The antibody covered a largely helical surface of a bacterial BolA family transcriptional regulator, taking in the N-terminus and its helix, a second helix from the middle of the chain, and the loop that follows it. All structures and binding effects described here were predicted by computation, and none was measured.

The target sequence was: MITLETIQKTIESNLPGSQVQVVDLTGTGDHIEVTVVSKDFEGKSPLERHRMIYNMFGADVGGAIHALSIKARTPDAKTP

The starting Fv was: VH: EVQLVQSGAEVKKPGASVKVSCKASGYTSTNNHFHWVRQAPGQGLEWIGYINTNLGTTTYRRKFQGRVTMTADTSTSTVYMELSSLRSEDTAVYYCARPRPLLNGNVMAYWGQGTLVTVSS VL: DVQVTQSPSSLSASVGDRVTITCRSSQSLLDIFGVNQLSWYLHKPGKAPQLLIYEASNRASGVPDRFSGSGSGTDFTLTISSLQPEDFATYYCQQGRHLPFTFGQGTKVEIK

Co-folded model of the target and the binder:
């Protein structure tokens, strides 16, 4: 069953050590925004980062997840 | 290393059901798509469907809808495909397959060894 | 359903030959990121299929450099630049853009 928790766990297991926030934008459970901070995004373009996250859900985007909005960041782009 | 180990060969009569298991081993095998693909004698590869164990969703090719059920036991890292109302044309080698982490869920990077299911009267 | 059609259905070639297999899709396989969702597999009797190429042109881990993929949209090519004895097998393309996912009918490569 799709829940905000299952979406979060999916991202966390594919990107160990990531920080993940999942928000239901409309209250309908199918318009989801994820914010992901991961060192695995270093050296990746914004498009590549979005692809990495979309790939975790495959054909379920556009199905059970009607819309998926992504914010993908490195831990500190300017350094510590 | 991720490995997919399937249950052994089955011989069934028409009208019966078969349940094939696919156990993933490896540290990161639990949150992915598991596809099932079959190959009948003299035929090509045919996609049956997938289960997404992270979301708990299943998607079946229409010709199998109503006869196929895919389930998962995440505690044992095992997925199952059950095909009911078997016919002789269901004789095939059945494969499970899954993507690598971070690849699109439709790319079948790891494959089980295959399970021969023979349906004969 | 999206059809993917391979050509030729079979071929015979000698070790060292350049082999080209084509795959044509009835619909575009470009996704929203501009990535072609087309994979190539090698399948030998008694063995599981093996991924060779994903996303039309990316070689899977451990796959020798003689294998390459190209193409975009609806037309794709797998090339084996110098055929080796271990390359005789049946090759399949698979589209992963549109449900249901579908495979080409296969191309059997036989060594003369």
């Amino acid at each position: 069953m799709i829940t905000l928790e299952t979406i979060q766990k999916t991202i966390e297991s594919n990107l160990p050590g990531s920080q993940v926030q999942v928000v239901d934008l409309t209250g309908t459970g199918d318009h989801i925004e994820v914010t992901v901070v991961s060192k695995d995004f270093e050296g990746k373009s914004p498009l590549e980062r979005h692809r990495m996250i979309y790939n975790m859900f495959g054909a379920d985007v556009g199905g059970a997840i009607h819309a998926l909005s992504i914010k993908a960041r490195t831990p500190d782009a300017k350094t510590p | 290393e991720v490995q997919l180990v399937q249950s052994g060969a089955e011989v069934k009569k028409p009208g019966a059901s078969v349940k094939v298991s696919c156990k993933a081993s490896g540290y990161t095998s639990t949150n992915n798509h598991f596809h099932w693909v079959r190959q009948a004698p003299g035929q090509g590869l045919e996609w049956i469907g997938y289960i997404n164990t992270n979301l708990g969703t299943t998607t079946y090719r229409r010709k199998f809808q109503g006869r196929v059920t895919m389930t998962a036991d995440t505690s044992t890292s095992t997925v199952y495909m059950e095909l009911s109302s078997l016919r002789s044309e269901d004789t095939a080698v059945y494969y499970c397959a899954r993507p690598r982490p971070l690849l699109n869920g439709n790319v079948m990077a790891y494959w089980g060894q295959g399970t021969l299911v023979t349906v004969s009267s | 359903d999206v059809q993917v059609t391979q050509s030729p259905s079979s071929l015979s070639a000698s070790v060292g030959d350049r082999v080209t297999i084509t795959c044509r899709s009835s619909q575009s396989l470009l996704d929203i990121f501009g990535v072609n969702q087309l994979s190539w597999y090698l399948h030998k009797p008694g063995k599981a299929p093996q991924l060779l190429i994903y996303e039309a042109s990316n070689r899977a881990s451990g796959v020798p450099d003689r294998f390459s993929g190209s193409g975009s949209g609806t037309d794709f090519t797998l090339t084996i630049s110098s055929l080796q004895p271990e390359d005789f097998a049946t090759y399949y393309c698979q589209q992963g853009r549109h449900l249901p996912f579908t495979f080409g009918q296969g191309t059997k490569v036989e060594i003369k």

Numbering runs sequentially along each chain, without an antibody scheme. Binder residues are marked heavy or light, and unmarked ones belong to the target.

In the starting model, heavy H33, Y50, N52 and T57 all hydrogen-bonded to D60 in the target's loop, with heavy L55 alongside. CDR-H3 reached N14 and N55. Along the second helix, light F33 lay against L47, H50, R51 and Y54, light I32 touched Y54, and light E55 formed a salt bridge with R51. Each candidate was built on the best design so far, the working design, and compared with it.

The first candidate carried heavy L102P in CDR-H3, where the leucine rested against N14 and L15 and its backbone hydrogen-bonded to N55. In the prediction, the swap appeared to improve binding, and it was kept. Proline gave up the side-chain contacts but preserved the bond to N55, while heavy L55 gained a main-chain hydrogen bond with I2. The ring restricts the backbone, so it may have steadied a useful loop conformation.

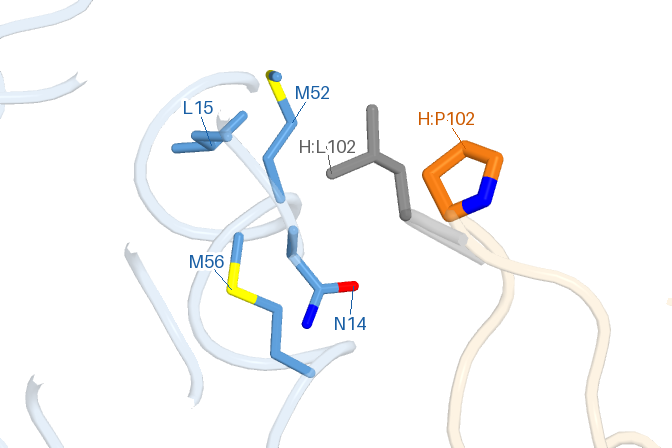
Heavy L102P, with the old side chain in gray, the new one in orange, and target residues N14, L15, M52 and M56 in blue. The close-ups each come from a single predicted structure, whose polar contacts are dashed; the text goes by what most predictions agree on, which may be fewer bonds.

Heavy L55K replaced a CDR-H2 leucine that sat among I2, T6, I7, F57 and D60 and made main-chain hydrogen bonds with M1 and I2. The predicted effect on binding, judged against the working design, was a large reduction, and leucine stayed. The variant could not be placed reliably, so its contacts were unknown. Probably this mostly nonpolar patch accommodated a charge poorly, even with D60 nearby.

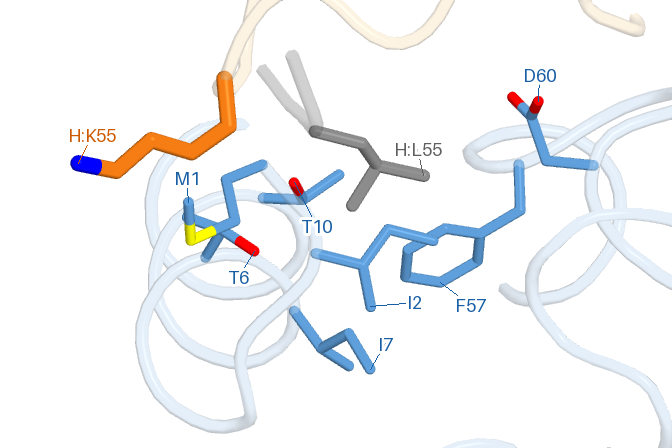
Heavy L55K laid onto the earlier design's pose, near target I2, T6, I7, F57 and D60.

The next candidate combined heavy N104S with light V35I. The CDR-H3 asparagine lay against N55 and hydrogen-bonded to it, and the CDR-L1 valine touched R51. With both swaps, the modelled binder held the target about as firmly, and neither was adopted. Serine only grazed N55 and G58, isoleucine still met R51, and heavy N106 gained contact with G58 and a hydrogen bond to the A59 backbone. Losses and gains may have cancelled.

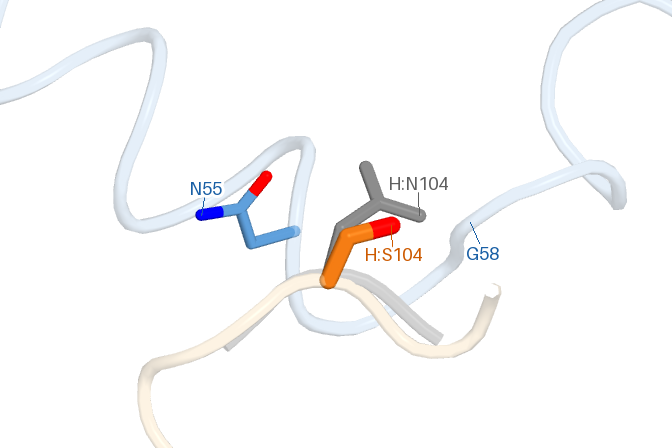
Heavy N104S beside target N55 and G58.

Heavy P101Y changed a CDR-H3 proline that scarcely reached N14. Introduced into the working design, it produced a gain in predicted binding and was carried forward. Tyrosine lay against N14 and M56 and hydrogen-bonded to the backbone of M52. Its long aromatic side chain and terminal hydroxyl seemed well suited to bridging the two helices, which proline was too short to do.

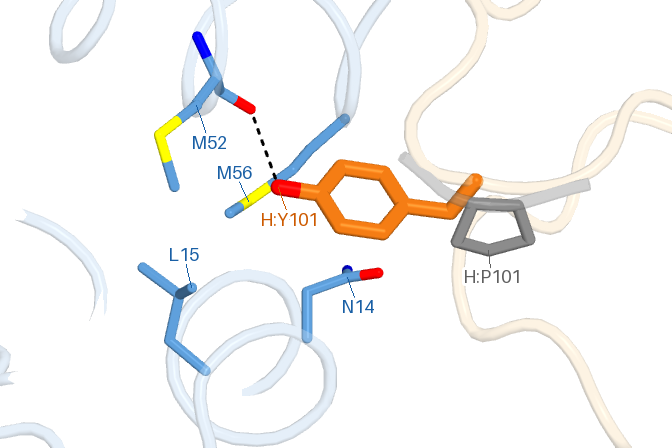
Heavy P101Y with target N14, L15, M52 and M56.

In CDR-H2, heavy N54L replaced an asparagine that only brushed T6 and T10. Computed binding strength for this variant seemed lower than for the working design, so it was dropped. Leucine did settle against T10, and the contacts therefore did not explain the loss. One possibility was that this polar edge of the helix offered a hydrophobic side chain little reward.

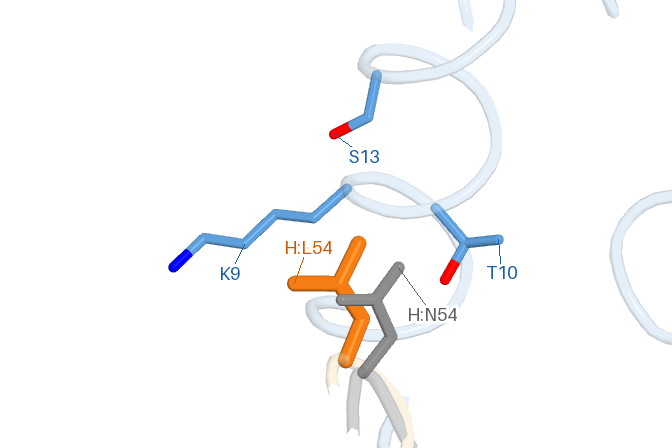
Heavy N54L near target K9, T10 and S13.

Heavy N54F and heavy Y101T came together, replacing that same asparagine near T6 and T10 and the tyrosine that engaged N14, M56 and the M52 backbone. Predicted affinity decreased sharply relative to the working design, and the pair was discarded. No dependable binding pose emerged. Threonine presumably lacked the tyrosine's reach, and phenylalanine may have shared leucine's difficulty at heavy position 54, but their effects could not be separated.

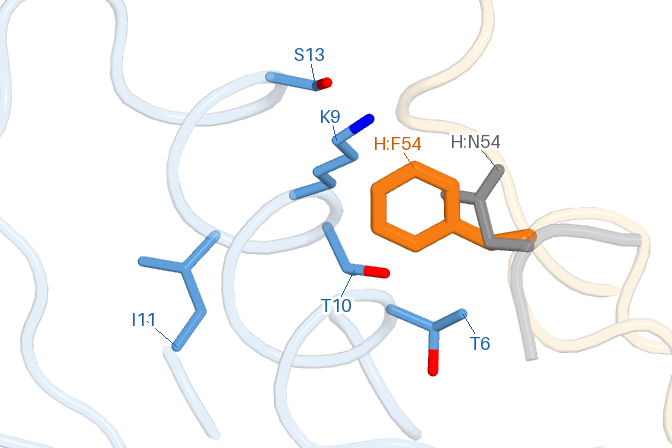
Heavy N54F superimposed on the earlier design's pose, with target T6, K9, T10, I11 and S13.

Another candidate paired heavy T57A with light L99E. The CDR-H2 threonine touched I2 and hydrogen-bonded to D60, while the CDR-L3 leucine rested on A59. Together the swaps appeared to impair predicted binding severely, and neither was kept. Alanine made only glancing contact with D60 and A64, though glutamate still met A59. Heavy H33 lost its bond to the F57 backbone, and heavy L55 lost its bond with M1 and its contact with T6. Removing a hydroxyl partner of D60, adding an acid near that acidic loop, or both could have been responsible.

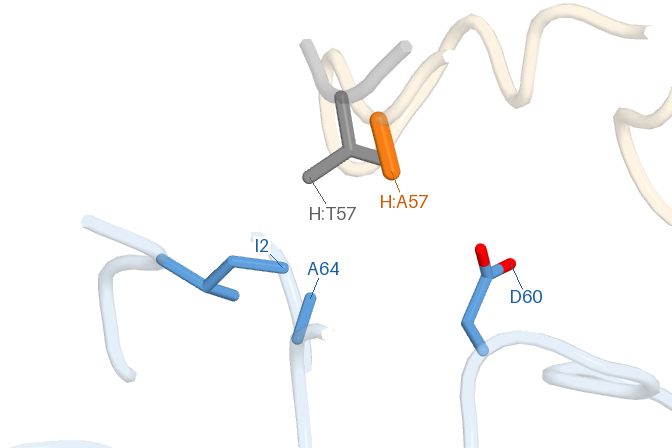
Heavy T57A beside target I2, D60 and A64.

Light V35W put tryptophan in place of the CDR-L1 valine that leaned on R51. Against the working design, the computed effect on binding was a large reduction, so valine remained. Tryptophan still contacted R51, but heavy Y101 lost its hydrogen bond to the M52 backbone. The bulky indole may have shifted how this helix sat against both chains.

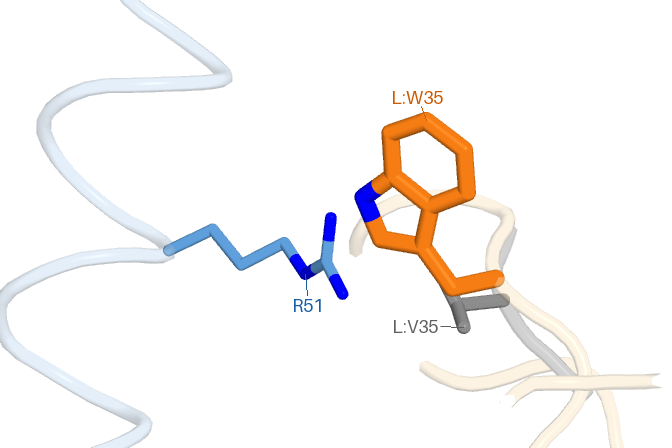
Light V35W next to target R51.

Heavy Y50D exchanged a CDR-H2 tyrosine that covered A59 and D60 and hydrogen-bonded to the latter. With this swap, the binder was predicted to hold the target far less firmly, and it was set aside. Aspartate hardly reached A59, and heavy H33 also lost its bond to D60. A short, negative side chain could replace neither the ring nor its hydrogen-bond donor, and it probably repelled the target's carboxylate.

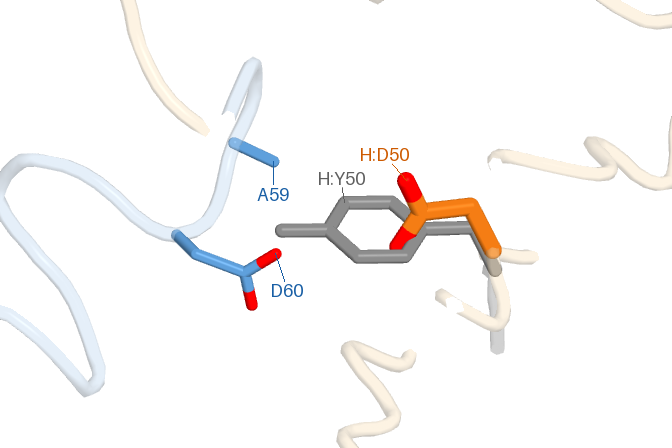
Heavy Y50D with target A59 and D60.

Heavy P99A and heavy V107L altered CDR-H3 residues that had no persistent contact with the target. Introduced together, they produced a gain in modelled binding, and both joined the working design. Neither new side chain engaged the target steadily, but heavy N106 now lay against G58 and A59 and hydrogen-bonded to the A59 backbone. This suggested an indirect effect on loop shape, which could not be assigned to either swap alone.

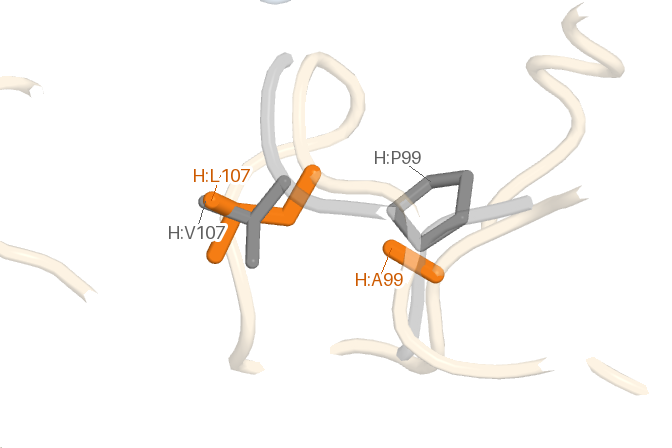
Heavy P99A and heavy V107L, with no target residue close enough to draw.

Heavy Y101P restored the original proline where tyrosine touched N14 and M56 and bonded to the M52 backbone. Predicted binding strength seemed lower than for the working design, and tyrosine was retained. Proline once again only skimmed N14. The reversal supported the idea that reaching across to the second helix mattered, even after the neighbouring loop positions had changed.

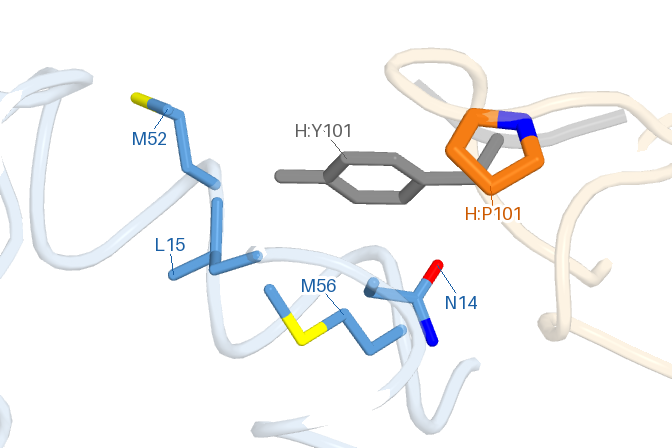
Heavy Y101P near target N14, L15, M52 and M56.

Heavy L55E placed an acid where leucine contacted T6, I7, F57 and D60. Computed affinity decreased greatly relative to the working design, and the swap was rejected. There was no trustworthy pose from which to read contacts. Since lysine had also fared badly, the likely problem was trading hydrophobic packing for a charge of either sign.

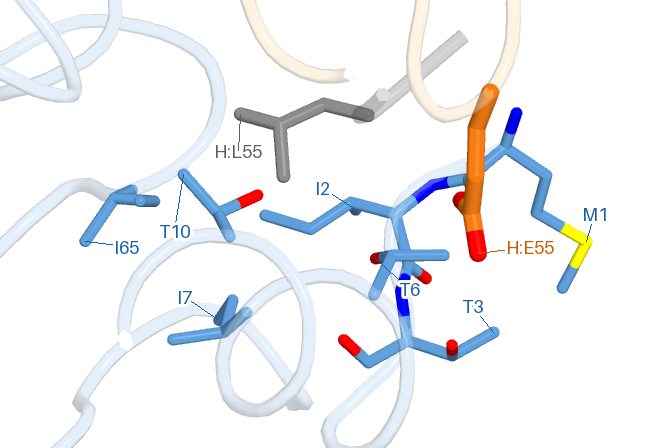
Heavy L55E laid onto the earlier design's pose, near target M1, I2, T6, I7, T10 and I65.

Light G96D added a side chain at a CDR-L3 glycine with no lasting target contact. It appeared to improve binding in the model and was carried forward. The aspartate made no steady contact either, but light F101 came to rest on A59. Meanwhile heavy N106 lost its packing against A59, and heavy T30 lost a hydrogen bond to N14. Replacing a flexible glycine may have repositioned the loop, although these mixed changes did not settle the cause.

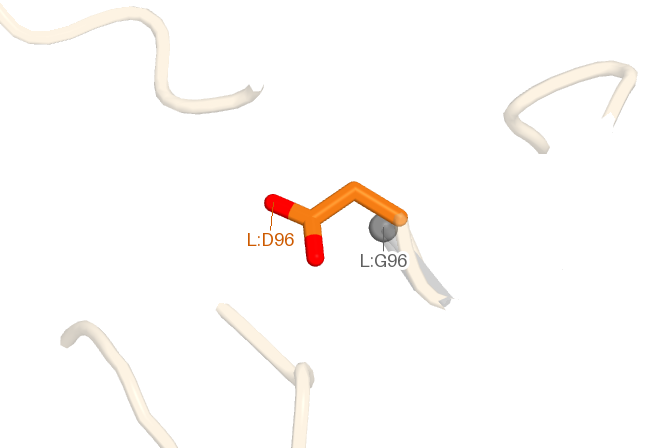
Light G96D, with no target residue near enough to be shown.

Heavy L55T put a smaller, uncharged side chain in place of the leucine nestled among I2, T6, I7, F57 and D60. The predicted effect on binding, judged against the working design, was a large reduction, and leucine stayed. Threonine kept only I2 and T6. Heavy N54 gained contact with T10, but heavy H33 lost its bond to D60, and heavy Y50 lost both its packing against D60 and its bond to that residue's backbone. Charge was thus unlikely to be the whole story, as leucine's nonpolar bulk seemed to fill this patch and support the neighbouring hydrogen bonds.

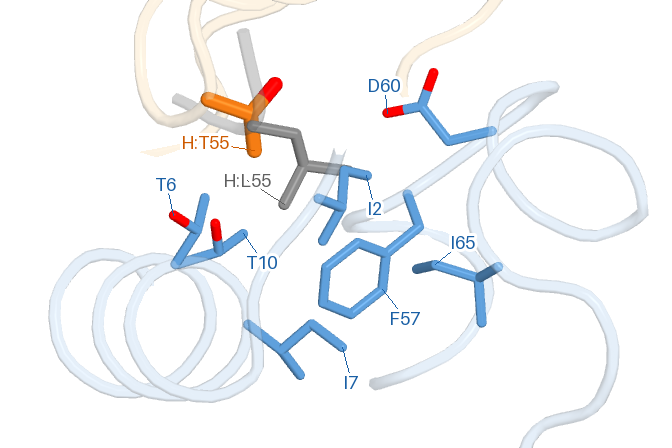
Heavy L55T among target I2, T6, I7, T10, F57, D60 and I65.

Light F101L replaced the CDR-L3 phenylalanine lying against A59. With leucine there, the modelled binder held the target much less firmly, so the swap was not kept. The new side chain had no consistent target contact and was probably too short to reach A59. Given the size of the loss, the ring may also have braced the surrounding loops.

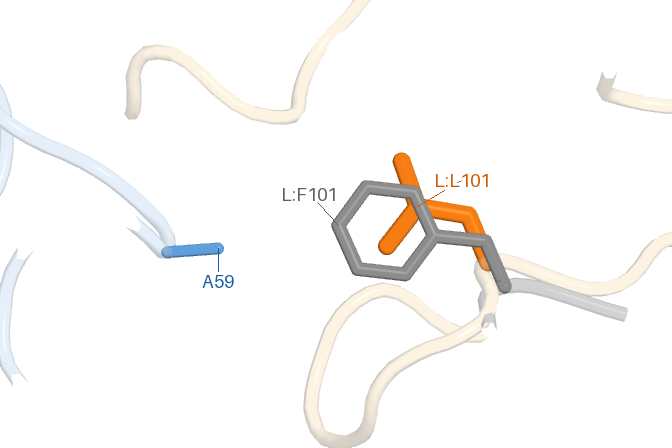
Light F101L beside target A59.

Light V35Q offered a polar amide in place of the valine touching R51. Introduced into the working design, it produced essentially no net change in predicted binding, and valine was retained. Glutamine kept the contact with R51, and heavy T30 picked up one with S13. Taken with isoleucine and tryptophan, this suggested that the position was more sensitive to great bulk than to polarity.

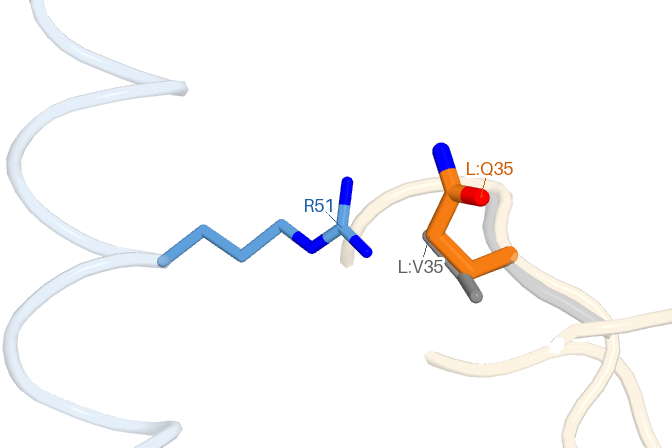
Light V35Q next to target R51.

The best design overall carried heavy P99A, P101Y, L102P and V107L together with light G96D. It was predicted to bind far better than the starting Fv, and its interface was modelled with confidence.

Its sequence was: VH: EVQLVQSGAEVKKPGASVKVSCKASGYTSTNNHFHWVRQAPGQGLEWIGYINTNLGTTTYRRKFQGRVTMTADTSTSTVYMELSSLRSEDTAVYYCARARYPLNGNLMAYWGQGTLVTVSS VL: DVQVTQSPSSLSASVGDRVTITCRSSQSLLDIFGVNQLSWYLHKPGKAPQLLIYEASNRASGVPDRFSGSGSGTDFTLTISSLQPEDFATYYCQQDRHLPFTFGQGTKVEIK

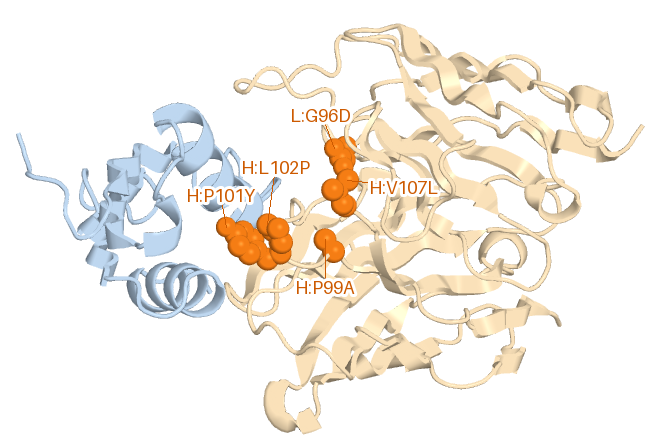
The whole final complex, with the target in pale blue, the binder in pale orange, and side chains that differ from the start as orange spheres.

For this target, the predictions favored surrounding D60 with hydrogen-bond donors, supplied by heavy H33, Y50, N52 and T57, and placing a hydrophobic leucine at heavy position 55 against I2, I7 and F57. In CDR-H3 they favored tyrosine at heavy 101 to span the helices and proline at heavy 102, with the loop bonding to N55 and the A59 backbone. Heavy A99 with L107, and separately light D96, seemed to help indirectly. On the light chain, the preferred arrangement kept an aromatic ring at position 101 against the target's A59. Light I32, F33 and E55 met the helix around R51 and Y54 in both the starting and final models, though they were never varied.

The predictions argued against a charged or small polar residue at heavy 55, an acid at heavy 50, leucine at heavy 54 or light 101, and the combination of heavy T57A with light L99E. Beside R51, light position 35 tolerated a moderate side chain, polar or nonpolar, but the bulk of tryptophan was best avoided.